Researcher: The target is a contact-dependent growth inhibition system immunity protein from Nocardioidaceae, or possibly one domain of it. The site is a patch of helices and their neighbouring loops, and the binder is a 124-residue nanobody, numbered sequentially along its chain.

Target sequence: MARDRIQELPRKSLSQLEGDDWGDAPDGATPLIKKVHALRHKPVSDLSDEDLRLLLGQGEGLQWLVPIALERLELDPCASGDMAPGALREQVARVSAEYWQRHAAERTRLESVPGCDEE

Starting binder: QVQLQESGGGLVQAGGSLRLSCATSTHTFSKYAFAWFRQAPGKEREFVAVLSSDGVPVDYANSVKNRFTISRDNAKNTVYLQMNSLKPEDTAVYYCAAEEGENVYLFPRYYDNWGQGTQVTVSS

In silico complex, binder last:
Amino acid sequence: MARDRIQELPRKSLSQLEGDDWGDAPDGATPLIKKVHALRHKPVSDLSDEDLRLLLGQGEGLQWLVPIALERLELDPCASGDMAPGALREQVARVSAEYWQRHAAERTRLESVPGCDEE
Amino acid sequence: QVQLQESGGGLVQAGGSLRLSCATSTHTFSKYAFAWFRQAPGKEREFVAVLSSDGVPVDYANSVKNRFTISRDNAKNTVYLQMNSLKPEDTAVYYCAAEEGENVYLFPRYYDNWGQGTQVTVSS
């Protein structure tokens, strides 16, 4: 059953969207490496703010995850995950310059999100 | 954009110590995060340690925690891996990698700057 249209995109994982299944983390991998392997199997719509922060920090799935993170920040500029208020915005801002060169509209969206301390 | 050159590898008995160096020839050293990876024969390149661009050690592989220390010397534009209590399982080619920016990557695929590798062999 092919359910890969717009309605199913939020329910697909990065592994499914990329067509690249890394499998389970090696035994003895660091907690972060284990977490990234696990999160690559989680539907992108189900990723928490902390999950997004971790994946963005590793450069994972930017073309799908940056738009999701921007939607969250437009609702709550102080979104943090497990870190200080505003940590998600800070992580999105650290996305590579190469990504922003190719996604100018998303850069404009980020620049329009108020700072966390501007409330 | 940055050139990296590892040195300090060699043959050492189990329990011994080595210090690896990763020298750069660029004046932009302070813009880079640095990582060490290693590759044993027949295995994929695996994460060892990572240092943020501001010089803070960020993470270590569980297999090397409390035995290995990543550090840097800004005056010499050099990153180090101090390896203590070496085990035969540490035998590998060790690679230095660098990426400009504030993110620290634990996966090799996001590093564009690599050294040639230096062999570490730990005999039992």

Modeller: All the structures and binding effects here are computed, not measured. The starting binder meets the target mainly through its CDR3 loop, with framework residues Phe47 and Asn62 alongside. Each mutant is compared with the parent sequence, meaning the best design so far.

Researcher: Is the binder improved by swapping arginine 109 to tryptophan?

Modeller: It appears not; predicted binding worsens. In CDR3, Arg109 rests against the target's Trp22 and forms a salt bridge with its Glu60, though it also lies near the like-charged Arg40. Tryptophan offers a broad surface but no charge, and the mutant has no reliable pose. Losing the salt bridge may outweigh any relief from repulsion.

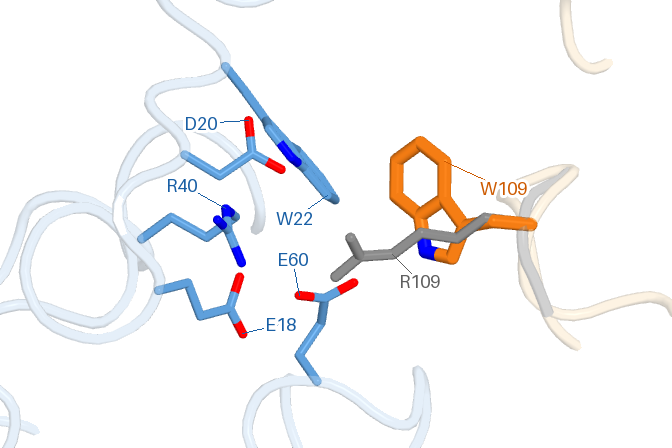
Arginine 109 (gray) to tryptophan (orange), overlaid on the parent pose, with target residues including Trp22, Arg40 and Glu60 in blue. Throughout, dashed lines are the polar contacts of just the one model drawn; a bond that most other predictions lack is treated as absent in the text.

Researcher: My colleague thinks that changing leucine 106 to glutamine weakens binding. Is that true?

Modeller: No, it is predicted to bind far more strongly. This CDR3 leucine touches the target's Leu32, Ile33 and Gln58, and its backbone hydrogen-bonds to Gln58. Glutamine keeps that bond and the packing on Leu32 and Ile33, while adding packing and a hydrogen bond with the target's Thr30. It probably suits a spot where a greasy surface borders a polar group. This mutant becomes the parent sequence.

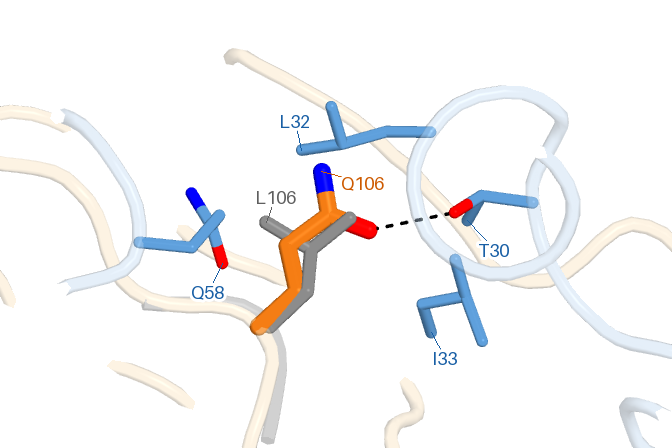
Leucine 106 to glutamine, with the target's Thr30, Leu32, Ile33 and Gln58.

Researcher: Tell me whether arginine 109 to asparagine gains or loses affinity.

Modeller: It loses a great deal of predicted affinity, and no dependable complex emerges. Asparagine is short and neutral, so it cannot replace the salt bridge to the target's Glu60 and probably covers less of Trp22.

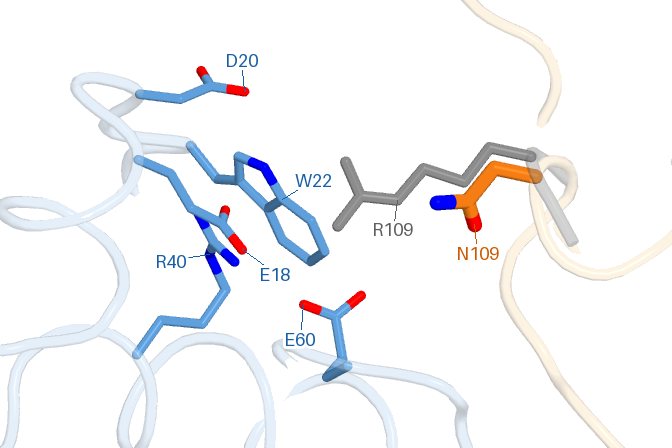
Arginine 109 to asparagine, overlaid on the parent pose near the target's Trp22, Arg40 and Glu60.

Researcher: Does tyrosine 105 to histidine leave binding unchanged?

Modeller: No, computed binding drops sharply. In the parent sequence, this CDR3 tyrosine lies against the target's Gly57 and Gln58. With histidine, the binder's placement becomes uncertain. A glycine leaves backbone exposed for a flat ring to cover, and the smaller, more polar ring may do that less well.

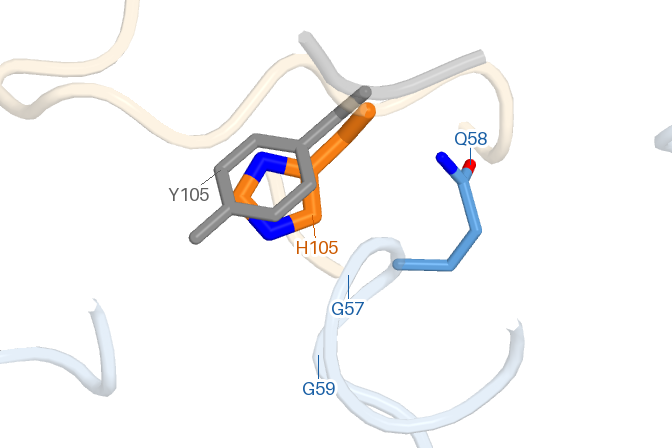
Tyrosine 105 to histidine, beside the target's Gly57, Gln58 and Gly59.

Researcher: Does phenylalanine 107 to tryptophan improve the binder?

Modeller: It appears not; predicted binding is much worse. Phe107, also in CDR3, nestles among the target's Trp22, Ile33, Val36, His37 and Gln58. Tryptophan is aromatic too, yet the mutant finds no convincing pose. I infer that this largely hydrophobic pocket has little room for a double ring.

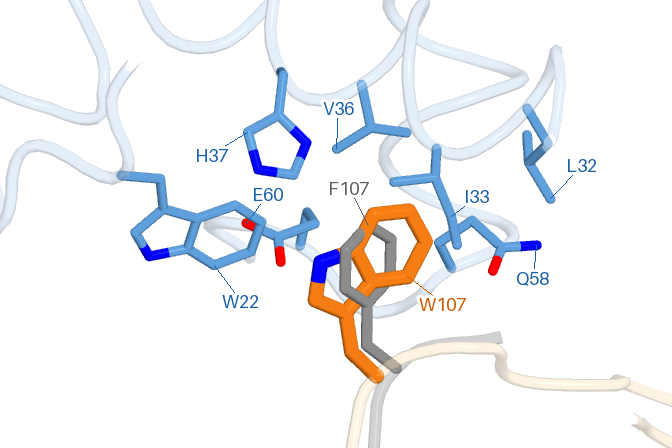
Phenylalanine 107 to tryptophan, among target residues including Trp22, Ile33, Val36 and His37.

Researcher: Is my colleague right that the phenylalanine 107 to lysine mutant binds more poorly than the parent sequence?

Modeller: Yes, far more poorly in the prediction, which gives no trustworthy pose. Lysine would replace the ring with a flexible chain and bring a charge up against the target's Ile33 and Val36, where shedding its water is likely to be costly.

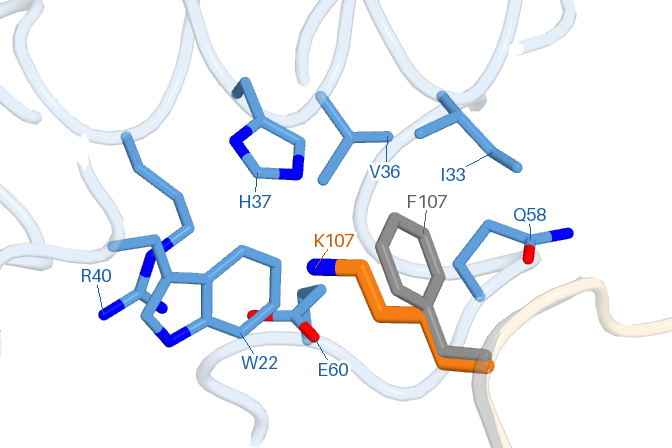
Phenylalanine 107 to lysine, overlaid on the parent pose with the target's Trp22, Ile33, Val36, His37 and Arg40.

Researcher: Does phenylalanine 107 to valine gain or lose affinity?

Modeller: It is expected to lose heavily, and the complex is left unresolved. Valine is hydrophobic, but its short, branched side chain probably cannot span the pocket from the target's Ile33 to Trp22. Greasiness alone seems insufficient.

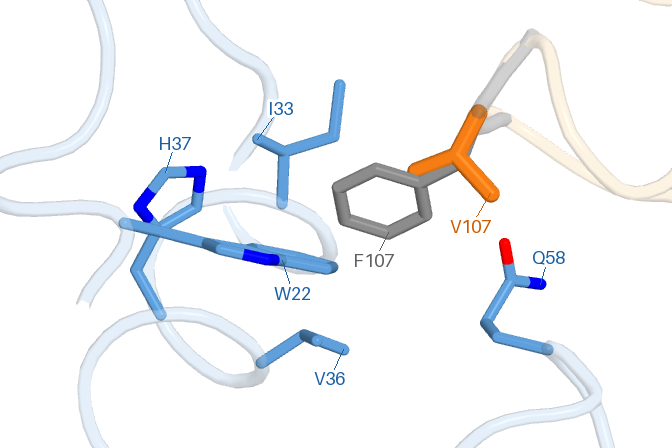
Phenylalanine 107 to valine, overlaid on the parent pose among the target's Trp22, Ile33, Val36 and His37.

Researcher: Is binding unchanged by phenylalanine 107 to asparagine?

Modeller: No, modelled binding falls steeply, again without a settled pose. A small polar amide would underfill the pocket and offer little to its nonpolar walls. Together, these swaps suggest that both the size and the character of phenylalanine matter.

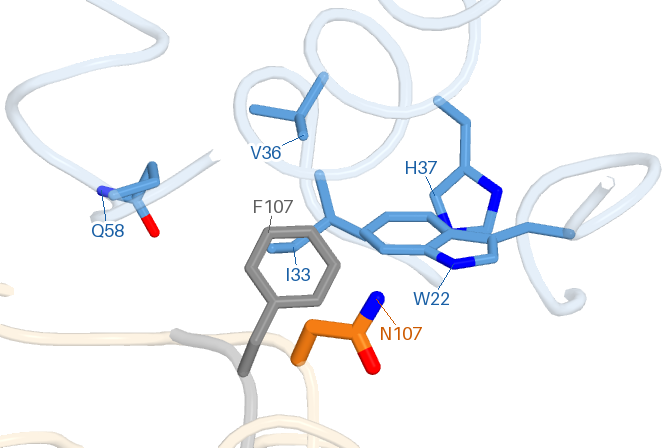
Phenylalanine 107 to asparagine, with the target's Trp22, Ile33, Val36, His37 and Gln58.

Researcher: Is the binder improved by tyrosine 105 to serine?

Modeller: It appears not; predicted binding worsens greatly, and the binder cannot be placed with confidence. Serine keeps a hydroxyl but gives up the ring lying against the target's Gly57 and Gln58. As with histidine, the likely cost is that broad contact surface.

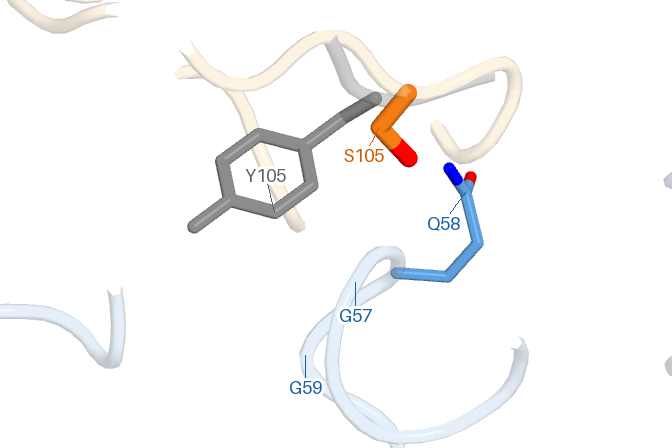
Tyrosine 105 to serine, overlaid on the parent pose by the target's Gly57, Gln58 and Gly59.

Researcher: My colleague expects arginine 109 to threonine to weaken binding. Do the predictions agree?

Modeller: Yes, the predicted loss is large, with no clear binding arrangement. Threonine has neither the charge to pair with the target's Glu60 nor arginine's long reach toward Trp22, which fits the other swaps here.

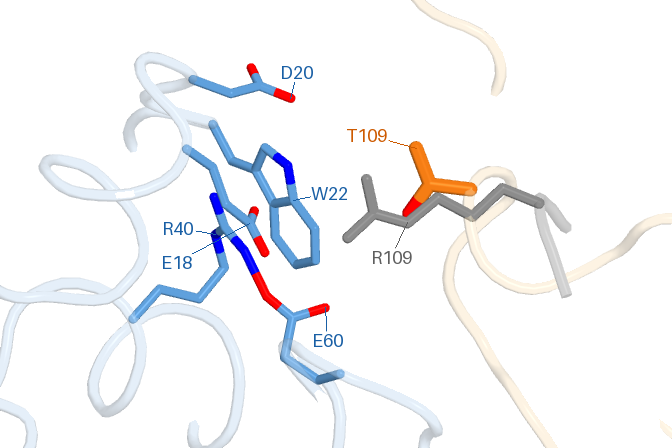
Arginine 109 to threonine, near the target's Glu18, Trp22, Arg40 and Glu60.

Researcher: Tell me whether alanine 33 to tyrosine gains or loses affinity.

Modeller: It gains predicted affinity. Neither residue at this CDR1 position makes a lasting contact with the target, but the interface shifts elsewhere. The binder's Ser63 gains a backbone-to-backbone hydrogen bond with the target's Gly28, and the binder's Asn103 now touches the target's Gly57. Meanwhile, the binder's Arg109 leaves Trp22, and its Tyr110 loses both packing and a hydrogen bond with Glu60.

Those mixed changes don't clearly explain the gain. The larger side chain might support the binding loops from within the nanobody, but that is conjecture. The swap joins Gln106 in the parent sequence.

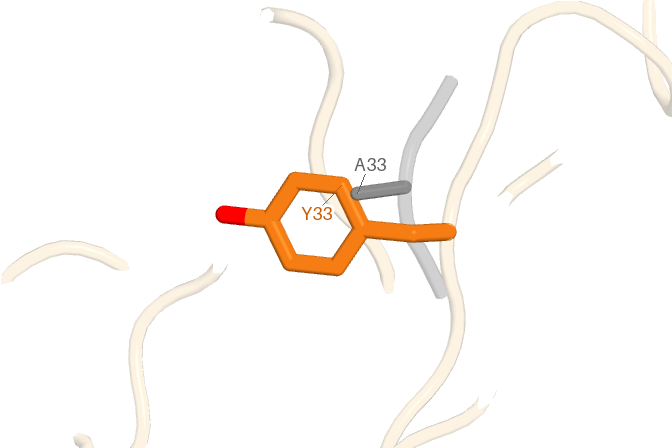
Alanine 33 to tyrosine, with no target residue near enough to be drawn.

Researcher: Does arginine 109 to aspartate leave binding as it is?

Modeller: No, computed binding goes down a long way, and no credible pose remains. In this parent, Arg109 still pairs with the target's Glu60 and still sits near Arg40. A negative charge might suit Arg40, but it would repel Glu60. Every replacement tried here removes the positive charge, which suggests that the salt bridge is the more important interaction.

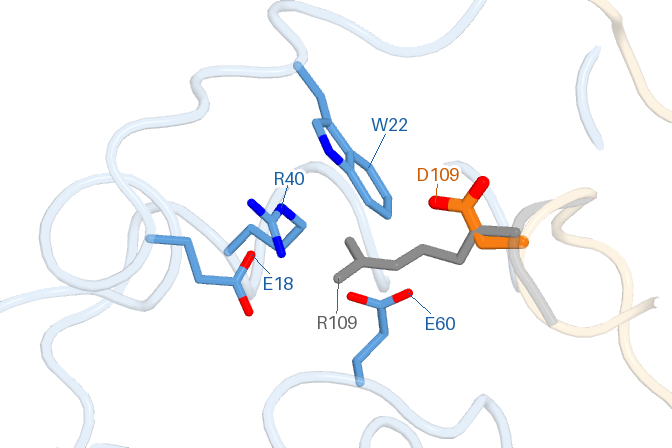
Arginine 109 to aspartate, overlaid on the parent pose with the target's Glu18, Trp22, Arg40 and Glu60.

Researcher: Is glutamine 106 to lysine an improvement?

Modeller: It appears not; predicted binding is far weaker, and the pose becomes unreliable. Gln106 hydrogen-bonds to the target's Thr30 while lying against Leu32 and Ile33. Lysine can donate hydrogen bonds too, but it would put a full charge beside those hydrophobic residues. The spot seems to welcome polarity in a neutral side chain.

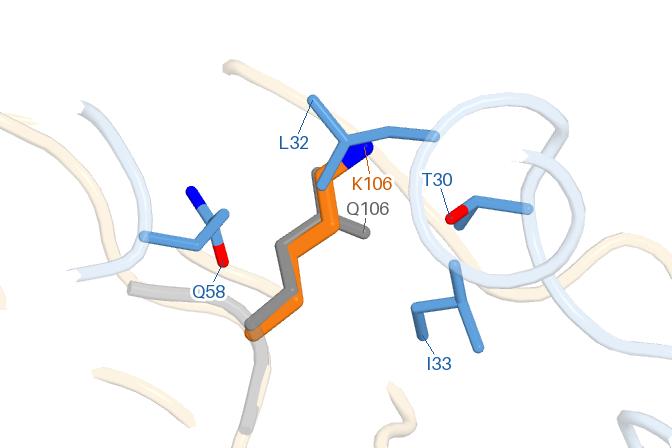
Glutamine 106 to lysine, overlaid on the parent pose with the target's Thr30, Leu32, Ile33 and Gln58.

Researcher: Is it true, as my colleague thinks, that aspartate 59 to histidine makes a poorer binder?

Modeller: Yes, a much poorer one by prediction. The binder's Asp59, in CDR2, sits against the target's Thr30, and with histidine there is no well-defined complex. The ring may crowd that target loop, or the negative charge may matter; this single contact doesn't settle which.

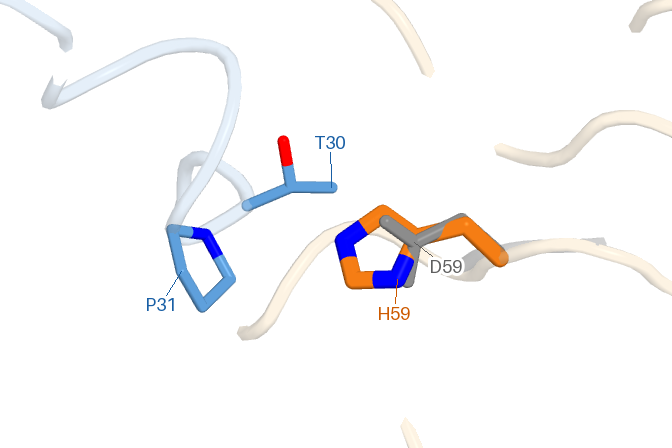
Aspartate 59 to histidine, overlaid on the parent pose beside the target's Thr30 and Pro31.

Researcher: Does valine 104 to methionine gain or lose affinity?

Modeller: It loses substantially in the prediction. The backbone of this CDR3 valine hydrogen-bonds to the target's Gln58, whereas methionine only grazes that residue. The binder's Asn103 also loses its contact with the target's Gly57 and its hydrogen bond to the backbone of Arg94, and the binder's Asp59 comes away from Thr30. Valine's branching restricts the backbone, so it may hold the loop in a shape that flexible methionine does not.

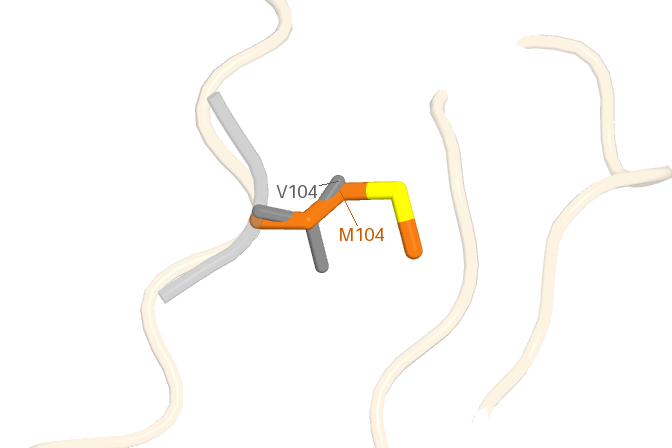
Valine 104 to methionine, with no target residue within drawing range.

Researcher: Does aspartate 59 to tyrosine leave binding unchanged?

Modeller: No, expected binding declines severely, and the binder has no secure placement. Like histidine, tyrosine puts a ring where a small acid meets the target's Thr30. Both swaps add bulk and remove the charge, so either could be responsible.

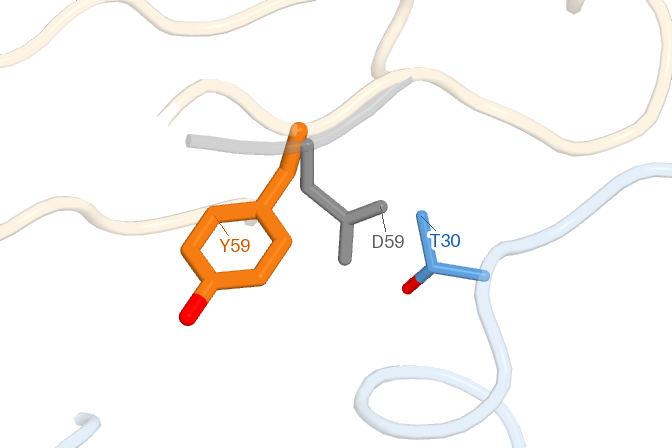
Aspartate 59 to tyrosine, overlaid on the parent pose next to the target's Thr30.

Researcher: Is the binder improved by tyrosine 110 to arginine?

Modeller: It appears so; predicted binding strengthens. In CDR3, Tyr110 touches the target's Gln58 and Gly59 and hydrogen-bonds to the Gly59 backbone. Arginine keeps the packing and bond with Gly59, trades packing on Gln58 for a hydrogen bond to its backbone, and adds a salt bridge with Glu60. The binder's Arg109 also regains contact with Trp22. Arginine's charge and multiple hydrogen-bond donors plausibly suit this stretch of exposed backbone and acid. The swap is kept.

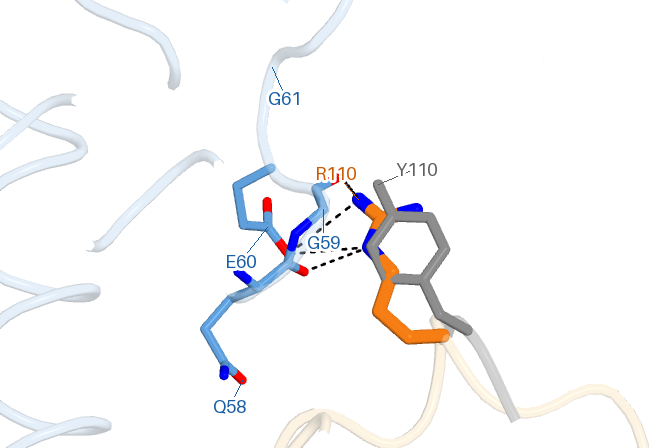
Tyrosine 110 to arginine, with the target's Gln58, Gly59, Glu60 and Gly61.

Researcher: Which design is best overall?

Modeller: The one combining leucine 106 to glutamine, alanine 33 to tyrosine and tyrosine 110 to arginine. It is predicted to bind far better than the starting design, with a confidently modelled interface in which Arg109 also forms a salt bridge with the target's Glu18.

Final binder: QVQLQESGGGLVQAGGSLRLSCATSTHTFSKYYFAWFRQAPGKEREFVAVLSSDGVPVDYANSVKNRFTISRDNAKNTVYLQMNSLKPEDTAVYYCAAEEGENVYQFPRRYDNWGQGTQVTVSS

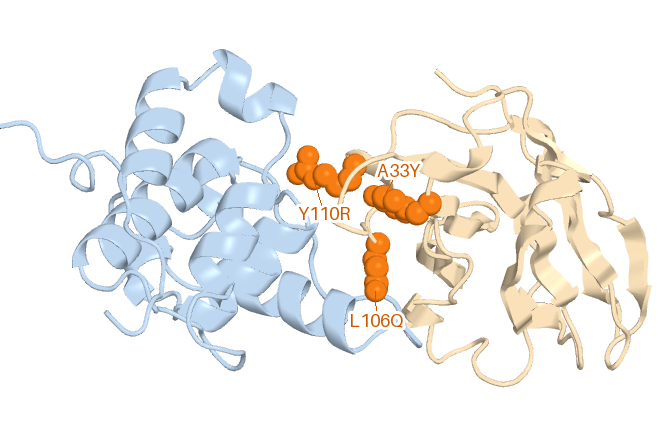
The whole final complex, with the target pale blue, the binder pale orange and the side chains that differ from the start as orange spheres.

Researcher: What does this target want from a binder?

Modeller: The predictions favor an interface carried by CDR3. They favor phenylalanine at binder position 107 for the pocket around the target's Trp22, Ile33 and Val36, and a neutral amide at 106 to reach Thr30. Tyrosine at 105 covers the target's Gly57 and Gln58, valine at 104 goes with a backbone bond to Gln58, and arginines at 109 and 110 meet the acidic Glu60. Outside that loop, they favor aspartate at binder position 59 and, for unclear reasons, tyrosine at 33.

The binder's Glu102 and Asn103 engage the target's Arg94 and Gln91, while framework residues Phe47, Asn62 and Ser63 meet the stretch from Gly28 to Ile33, but no swaps test their importance.

In the binder, the predictions argue against removing the positive charge at 109, putting lysine at 106 or 107, enlarging or shrinking 107, shrinking 105, using methionine at 104, or placing a ring at 59.